The starting design is a 78-residue helical minibinder lying across the β-strands of FlhE, a flagellar protein from Enterobacterales.

Target sequence: MILPKLTAISLLLSPLLACAASGGGWNGYSVGGTLHMGKQELVSRPLQPNLPPHGRIHRIAWQITLLRPQPAGLKIKLCSQQRCLPLSSLSGRLEVHNTFLARGPFYFVYYVGTPGRLSNPMTVVKNELSITYKFE

Starting binder: NNPDSDNSDSEADAAARALVDLIARIAEQGIPAEEGERLLAEEIDRLERQLSSAEDRRQFRQRAEELRELLADYYRSQ

The two are predicted to dock like this:
């Protein structure tokens, strides 16, 4: 003879209880400018949402649009809060743990090590950034 | 709309993105300076007339001037 009354089993489940406060995202873009000289930095205007969130970033995605081919030796970094993250390509995604506060501001920095005036200046028509973050 | 997101989807922002796309096409197609600058100026006028508020028009004009200078500088360095 068994058993139980069915108990239930309601064991539970609810792992779904959750969820509440996870995080969010924002995105933005700016016009970049032109790098005419090597050994000088081109710095984008800062990107920041109108209502800066509280939290730390979890992931970034970026897309940079140039009007000419990328110059050899181009170095790109994304900077905020006195820290910079090197980027290895004109577009991509990275998970970034605890490096930056989500509120920004963020900006791109471009540099080519060739001395002197570049024969083919680099024109950045758009820097685009998407951030996802988690609440602290 | 996400309440935590930036409100950067204004009409001015959308118009400025359209100008960015136009400039990229102008450069990709090798359009010469006189025609490229004319195409940009015409699109700036067209998009500005479509904006519904004075604030959007003011924001757009600032971005459009930056883009006009960027294209001119691109042509000067060819």
């Amino acid at each position: 003879m068994i058993l139980p009354k069915l108990t239930a089993i309601s064991l539970l489940l609810s792992p779904l209880l959750a969820c509440a406060a996870s995080g969010g995202g924002w995105n933005g873009y700016s016009v970049g400018g032109t790098l005419h000289m090597g050994k000088q930095e081109l710095v984008s205007r800062p990107l920041q949402p109108n209502l800066p969130p509280h939290g730390r970033i979890h992931r970034i995605a970026w897309q940079i649009t140039l009007l000419r081919p990328q110059p050899a030796g181009l170095k790109i970094k994304l900077c905020s809060q006195q820290r910079c993250l090197p980027l290895s390509s004109l577009s991509g995604r990275l998970e970034v743990h605890n490096t930056f506060l989500a509120r920004g501001p963020f900006y791109f920095v471009y540099y080519v090590g060739t001395p002197g005036r570049l024969s083919n200046p680099m024109t950045v028509v758009k820097n685009e950034l998407s951030i996802t973050y988690k609440f602290e | 709309n996400n309440p935590d997101s930036d409100n950067s989807d204004s009409e001015a922002d959308a118009a400025a993105r359209a100008l960015v796309d136009l400039i990229a096409r102008i450069a990709e197609q090798g359009i010469p300076a006189e025609e490229g600058e004319r195409l940009l100026a015409e699109e700036i006028d067209r998009l500005e007339r479509q904006l519904s508020s004075a604030e959007d028009r003011r924001q757009f004009r600032q971005r459009a001037e930056e883009l006009r200078e960027l294209l001119a500088d691109y042509y000067r360095s060819q």

All structures and binding outcomes here are computed, with no experiment behind them.

On binder helix 1, D13 and R17 hydrogen-bond to target Y29, while V20, I23 and A27 cover target V125, K126 and L67. On helix 3, R63 also bonds to Y29, E66 pairs with target R45, and L67 and L70 rest against target V31, T123 and V125. Further along, binder D73, Y74 and S77 meet target T34, H36, L67, R68 and P121. Both chains have an L67, and substitutions always refer to the binder.

## Variant 1: positions 27 and 74

In the modelled complex, A27→T + Y74→H is a strongly affinity-reducing change. Both new side chains still touch target L67, but histidine loses the tyrosine's packing and backbone hydrogen bond with target R68. The binder shifts, and binder R63 loses its bond to target Y29. The smaller ring may be a poorer anchor, though the branched threonine could also contribute.

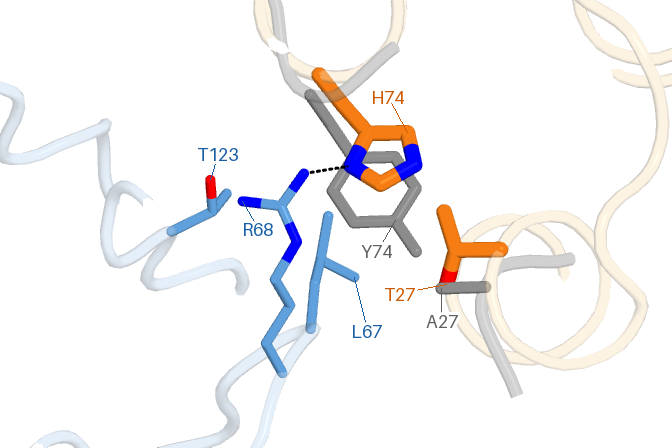
Y74→H and A27→T beside target L67, R68 and T123, with old side chains gray, new ones orange and target residues blue. The close-ups each come from a single predicted structure, whose polar contacts are dashed; the discussion ignores those that don't recur across predictions.

## Variant 2: positions 66 and 70

The E66→V + L70→G variant shows sharply reduced predicted binding. It has no reliable placement on the target. Valine cannot replace the salt bridge to target R45, and glycine removes the side chain covering target T123 and V125 while tending to loosen a helix. Either loss could matter.

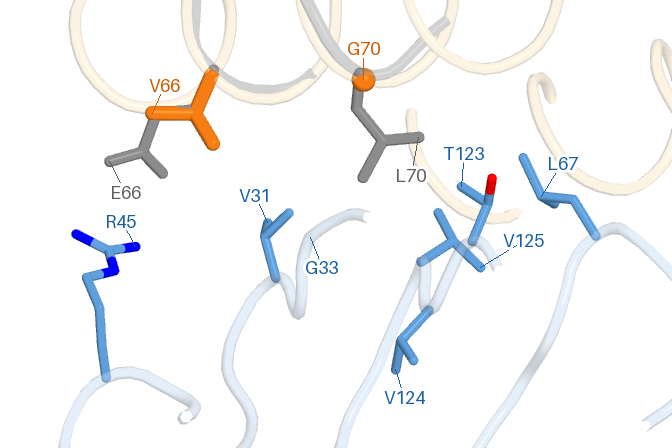
L70→G and E66→V laid onto the earlier pose, near target V31, R45, T123 and V125.

## Variant 3: positions 13 and 66

Think of D13→E + E66→D as a large downgrade to predicted binding. Binder D66 keeps the salt bridge to target R45, but E13 only grazes target Y29, where aspartate made hydrogen bonds. The pose moves, and despite some new contacts, binder R17 and R63 also lose their bonds to Y29. Preserving charge is apparently not enough when side-chain reach changes.

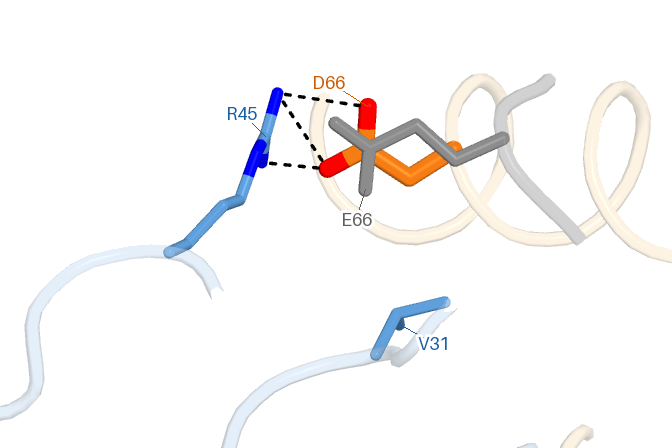
E66→D beside target V31 and R45.

## Variant 4: positions 6, 8, 13 and 66

Under D6→N + S8→T + D13→E + E66→R, interaction with the target is predicted to be heavily disfavoured. The two loop positions had little contact to lose. Binder E13 lies against target Y29 without the old hydrogen bonds, and R66 puts a positive charge beside target R45 as the pose shifts. Turning attraction into repulsion is a plausible cost, though it is not tested alone.

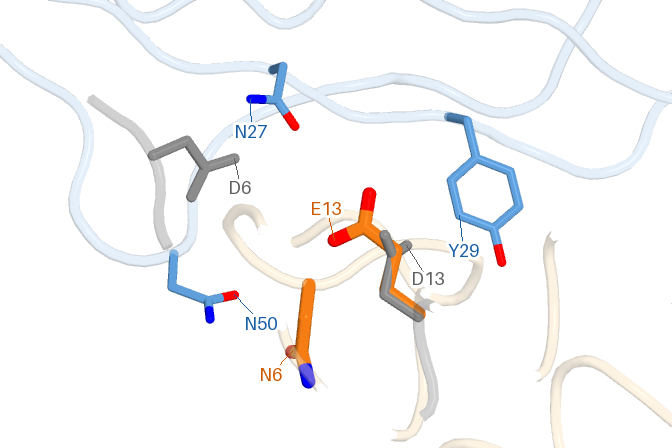
D6→N and D13→E near target N27, Y29 and N50, with the old binder laid onto the new pose.

## Variant 5: positions 6 and 77

Relative to the best design so far, still the start, D6→V + S77→T makes a better predicted binder. Threonine keeps serine's contact with target P121 and adds hydrogen bonds to target R68, which may secure the end of helix 3. Binder V6 makes no lasting contact, but neighbouring N7 now meets target N50, so either substitution could help. Both are carried forward.

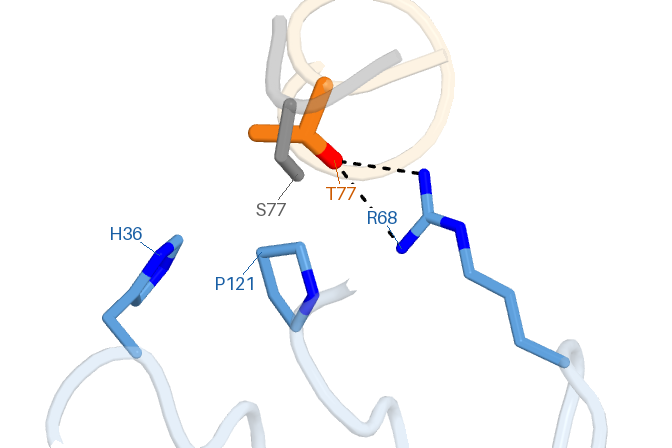
S77→T among target H36, R68 and P121.

## Variant 6: positions 4, 5, 66 and 70

D4→E + S5→T + E66→D + L70→E is predicted to be a severely affinity-reducing change. No dependable pose emerges. Positions 4 and 5 only brushed the target, and D66 has previously reached target R45. That casts suspicion on E70, which would put a charge where leucine covered target T123 and V125.

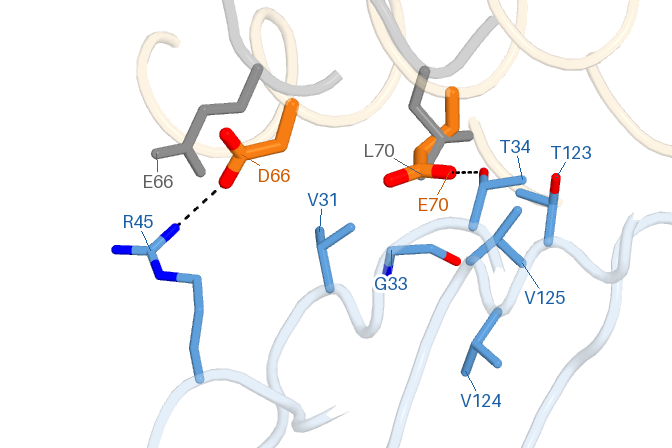
L70→E and E66→D near target V31, R45, T123 and V125.

## Variant 7: positions 17 and 21

The R17→N + D21→Y variant shows much weaker predicted binding. In the best design so far, binder R17 contacts target Y29 and pairs with E128, while binder D21 pairs with target K126. Asparagine offers just a hydrogen bond to K126, and tyrosine finds no stable partner. Easing the like-charge approach of R17 to K126 seemingly cannot repay the lost salt bridges and Y29 contact.

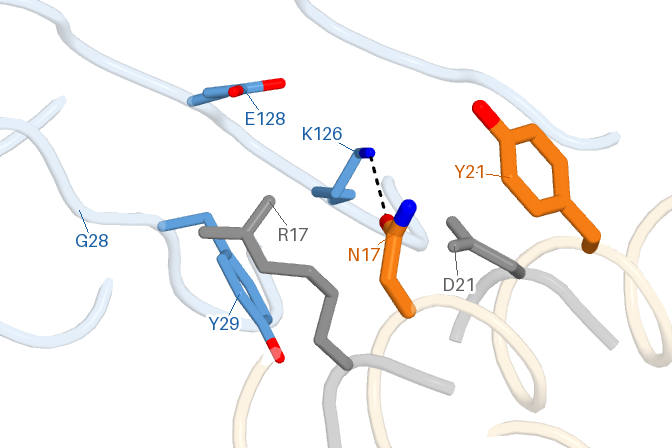
R17→N and D21→Y near target Y29, K126 and E128.

## Variant 8: positions 5 and 23

Think of S5→P + I23→V as an upgrade to predicted binding. Valine retains isoleucine's contacts with target L67 and V125. Proline settles against target Q48, while binder D4 and R17 gain hydrogen bonds to target R45 and N27. A stiffer loop may be responsible, but the two substitutions are not separated. Both join the best design so far.

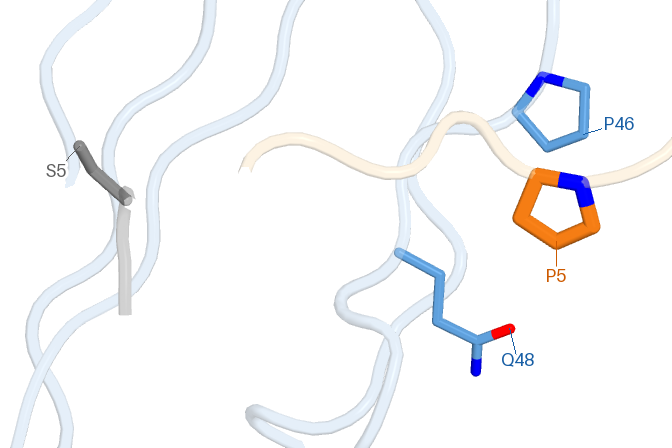
S5→P beside target P46 and Q48, with the old binder laid onto the new pose.

## Variant 9: positions 6, 8, 20 and 63

Under V6→K + S8→T + V20→N + R63→A, the modelled interaction is strongly disfavoured. The binder cannot be placed with confidence. Polar asparagine replaces the valine lying against target V125 and K126, and alanine cannot hydrogen-bond to target Y29 as arginine did. The bond from binder S8 to the backbone of target N27 is also at risk, so there are several possible causes.

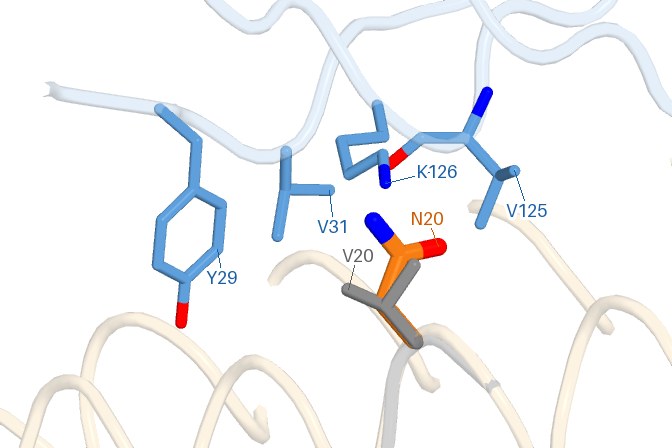
V20→N laid onto the earlier pose, near target Y29, V31, V125 and K126.

## Variant 10: positions 16 and 66

Compared with the best design so far, A16→V + E66→A makes a poorer predicted binder. Valine gains closer contact with target Y29, but alanine gives up the salt bridge to target R45 and most of the contact with V31. The binder's N-terminal loop also loses several contacts. The added packing appears too little to offset these losses.

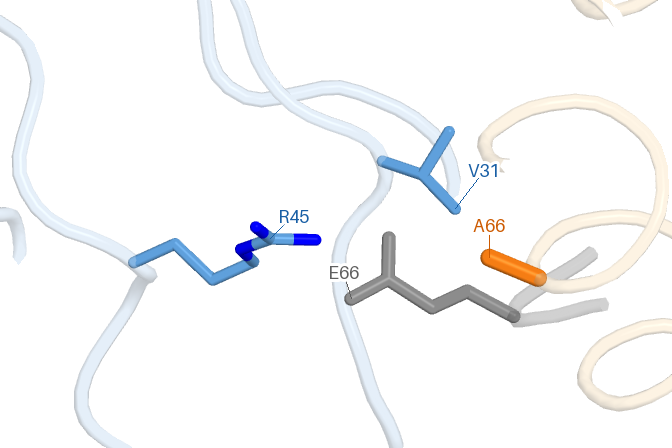
E66→A beside target V31 and R45.

## Variant 11: positions 8 and 74

For the computed complex, S8→Q + Y74→Q is a large affinity-reducing change. The binder rearranges substantially: Q74 leaves target L67 and R68 to skim S30 and V31, while Q8 moves from target N27 to R68. Binder D13 loses contacts with target Y29 too. As with histidine, replacing Y74 accompanies a displaced pose, suggesting that the tyrosine helps hold the binder in register.

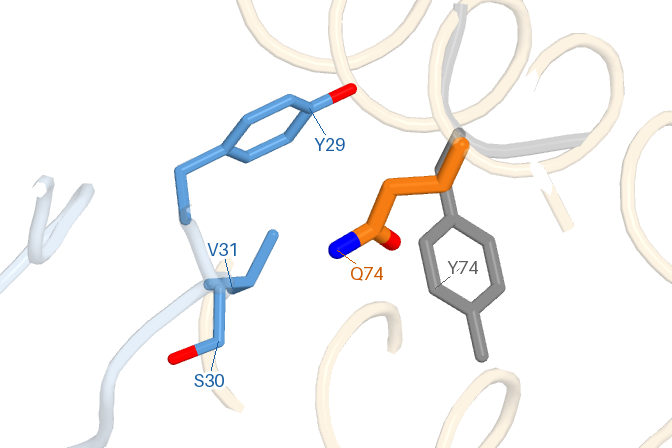
Y74→Q near target Y29, S30 and V31, with the old binder laid onto the new pose.

## Variant 12: positions 4, 20, 27 and 67

The D4→E + V20→A + A27→K + L67→I variant shows greatly diminished predicted binding. Without a trustworthy pose, only the old contacts offer clues. Alanine would cover less of target V125 and K126, lysine would bring bulk and charge against target L67, and isoleucine would reshape the contact with target V31. No single culprit can be identified.

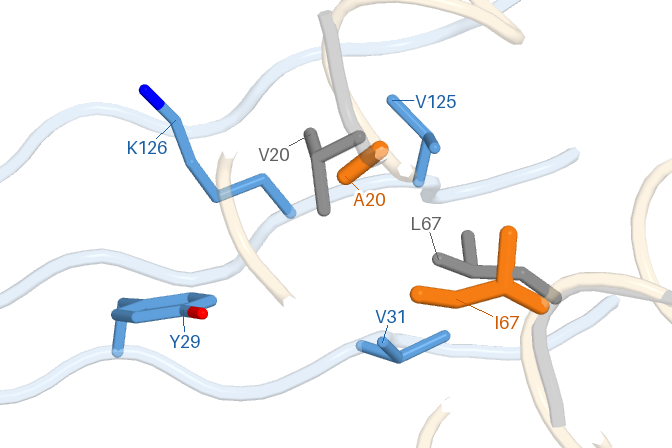
V20→A and L67→I laid onto the earlier pose, near target Y29, V31, V125 and K126.

## Variant 13: positions 16 and 67

Think of A16→S + L67→Y as a major downgrade to expected binding. Serine, like alanine, only brushes target Y29. Tyrosine keeps the contact with target V31 and also reaches V125, hydrogen-bonding to its backbone. However, the pose shifts and the binder's N-terminal loop loses contacts. The ring may be too large for this spot, even though its local contacts look attractive.

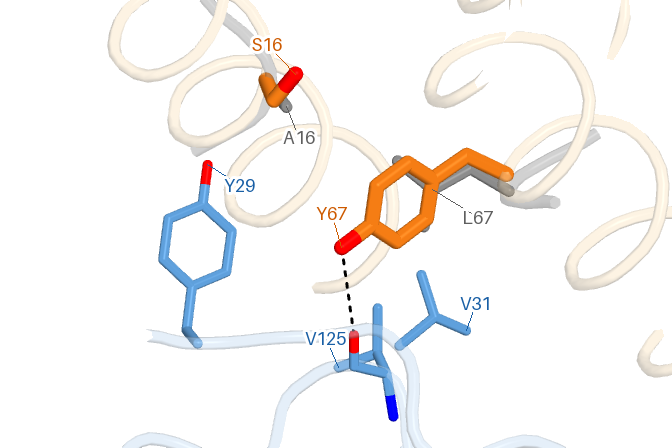
L67→Y and A16→S near target Y29, V31 and V125.

## Variant 14: positions 17 and 77

With R17→M + T77→I, interaction is expected to be markedly disfavoured. Methionine lies against target Y29 and K126 but loses arginine's hydrogen bonds and its salt bridge to E128. Isoleucine touches target H36, R68 and P121 without threonine's bonds to R68, and the binder shifts. Hydrophobic contact seems a poor replacement for polar bonding at one or both sites.

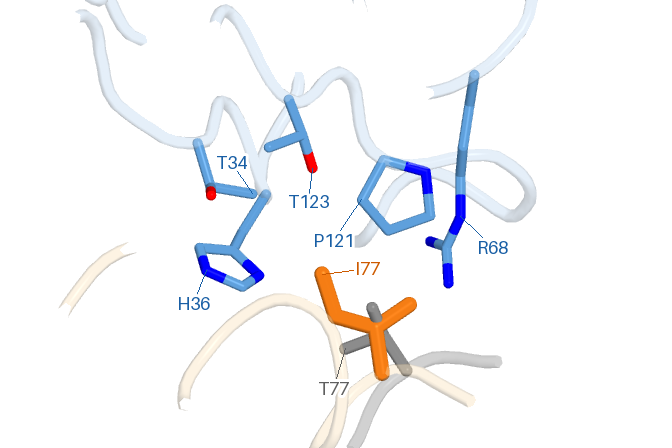
T77→I among target T34, H36, R68, P121 and T123.

## Variant 15: positions 3, 20, 59 and 63

Against the best design so far, P3→N + V20→M + Q59→D + R63→D makes a better predicted binder. The longer methionine trades target V125 for Y29 and V31 while keeping K126. Binder D63 still hydrogen-bonds to target Y29, and now also touches V31 and forms a salt bridge with R45, which arginine could not do.

Binder N3 gives up proline's contact with target P46, and position 59 has no steady contact before or after. As the pose adjusts, binder D21 pairs with target K126 and N7 meets W26, though other loop contacts go. Positions 20 and 63 look the likeliest contributors, but all four substitutions arrive together and are carried forward.

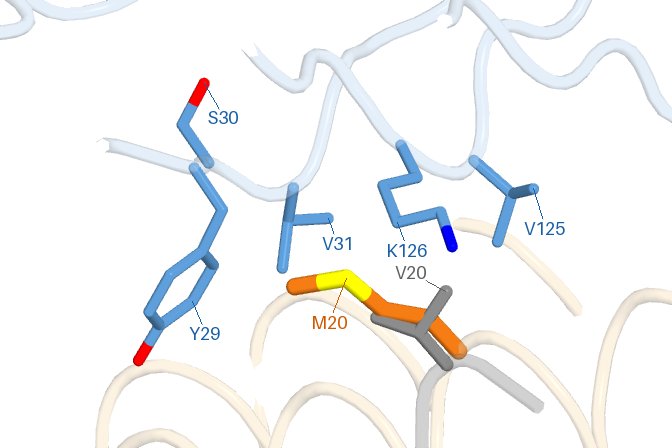
V20→M among target Y29, S30, V31, V125 and K126.

## Variant 16: positions 5, 6, 13 and 16

P5→A + V6→D + D13→Q + A16→P is predicted to be a roughly affinity-neutral change. Positions 5 and 6 have little contact in this pose. Binder Q13 has a backbone hydrogen bond with target Y29, but positions 13 and 16 stop packing against it. The contacts do not explain why this, or a proline in the helix, is tolerated. The substitutions are not kept.

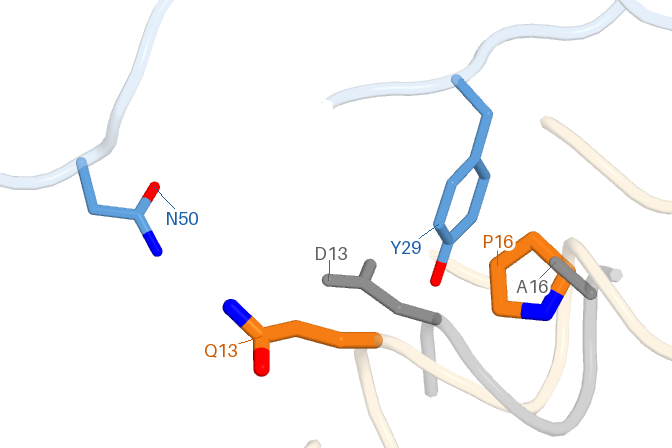
D13→Q and A16→P near target Y29 and N50.

## The resulting design

The overall best is variant 15, with a confidently modelled interface and far better predicted binding than the start. It carries P3→N + S5→P + D6→V + V20→M + I23→V + Q59→D + R63→D + S77→T.

Final binder: NNNDPVNSDSEADAAARALMDLVARIAEQGIPAEEGERLLAEEIDRLERQLSSAEDRRDFRQDAEELRELLADYYRTQ

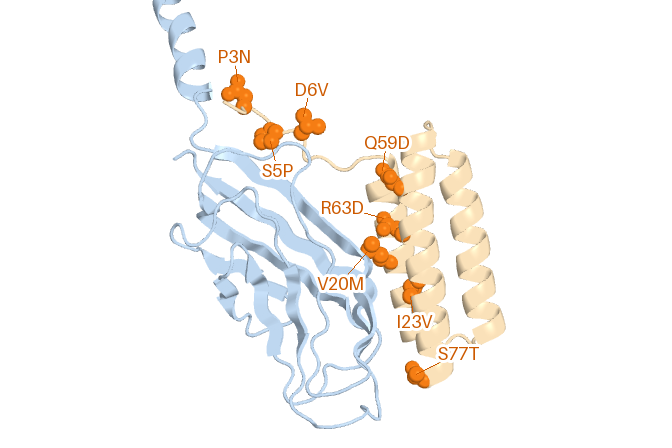
The final complex, with the target pale blue, the binder pale orange and side chains that differ from the start as orange spheres.

## What FlhE wants from a binder

The predictions favour a hydrophobic centre over target Y29, V31, L67, T123 and V125. Binder M20, V23, A27, L67 and L70 supply it, with a long side chain fitting at 20 and a small one retained at 27.

Around that centre, they favour acids at binder 63 and 66 facing target R45, and at 21 facing K126. Binder R17 and a polar residue at 13, aspartate or possibly glutamine, sit by target Y29. At the far end, binder Y74 and T77 hold target R68, while D73, never varied, bonds to T34 and H36. The N-terminal loop's contacts change between poses and seem less dependable.

Since substitutions always come in groups, the cautions are inferences. The models argue against a positive or nonpolar residue at binder 66, glycine or charge at 70, a small or polar residue at 20, a bulky ring at 67, glutamate at 13, a hydrophobic replacement at 77, and giving up R17 or Y74.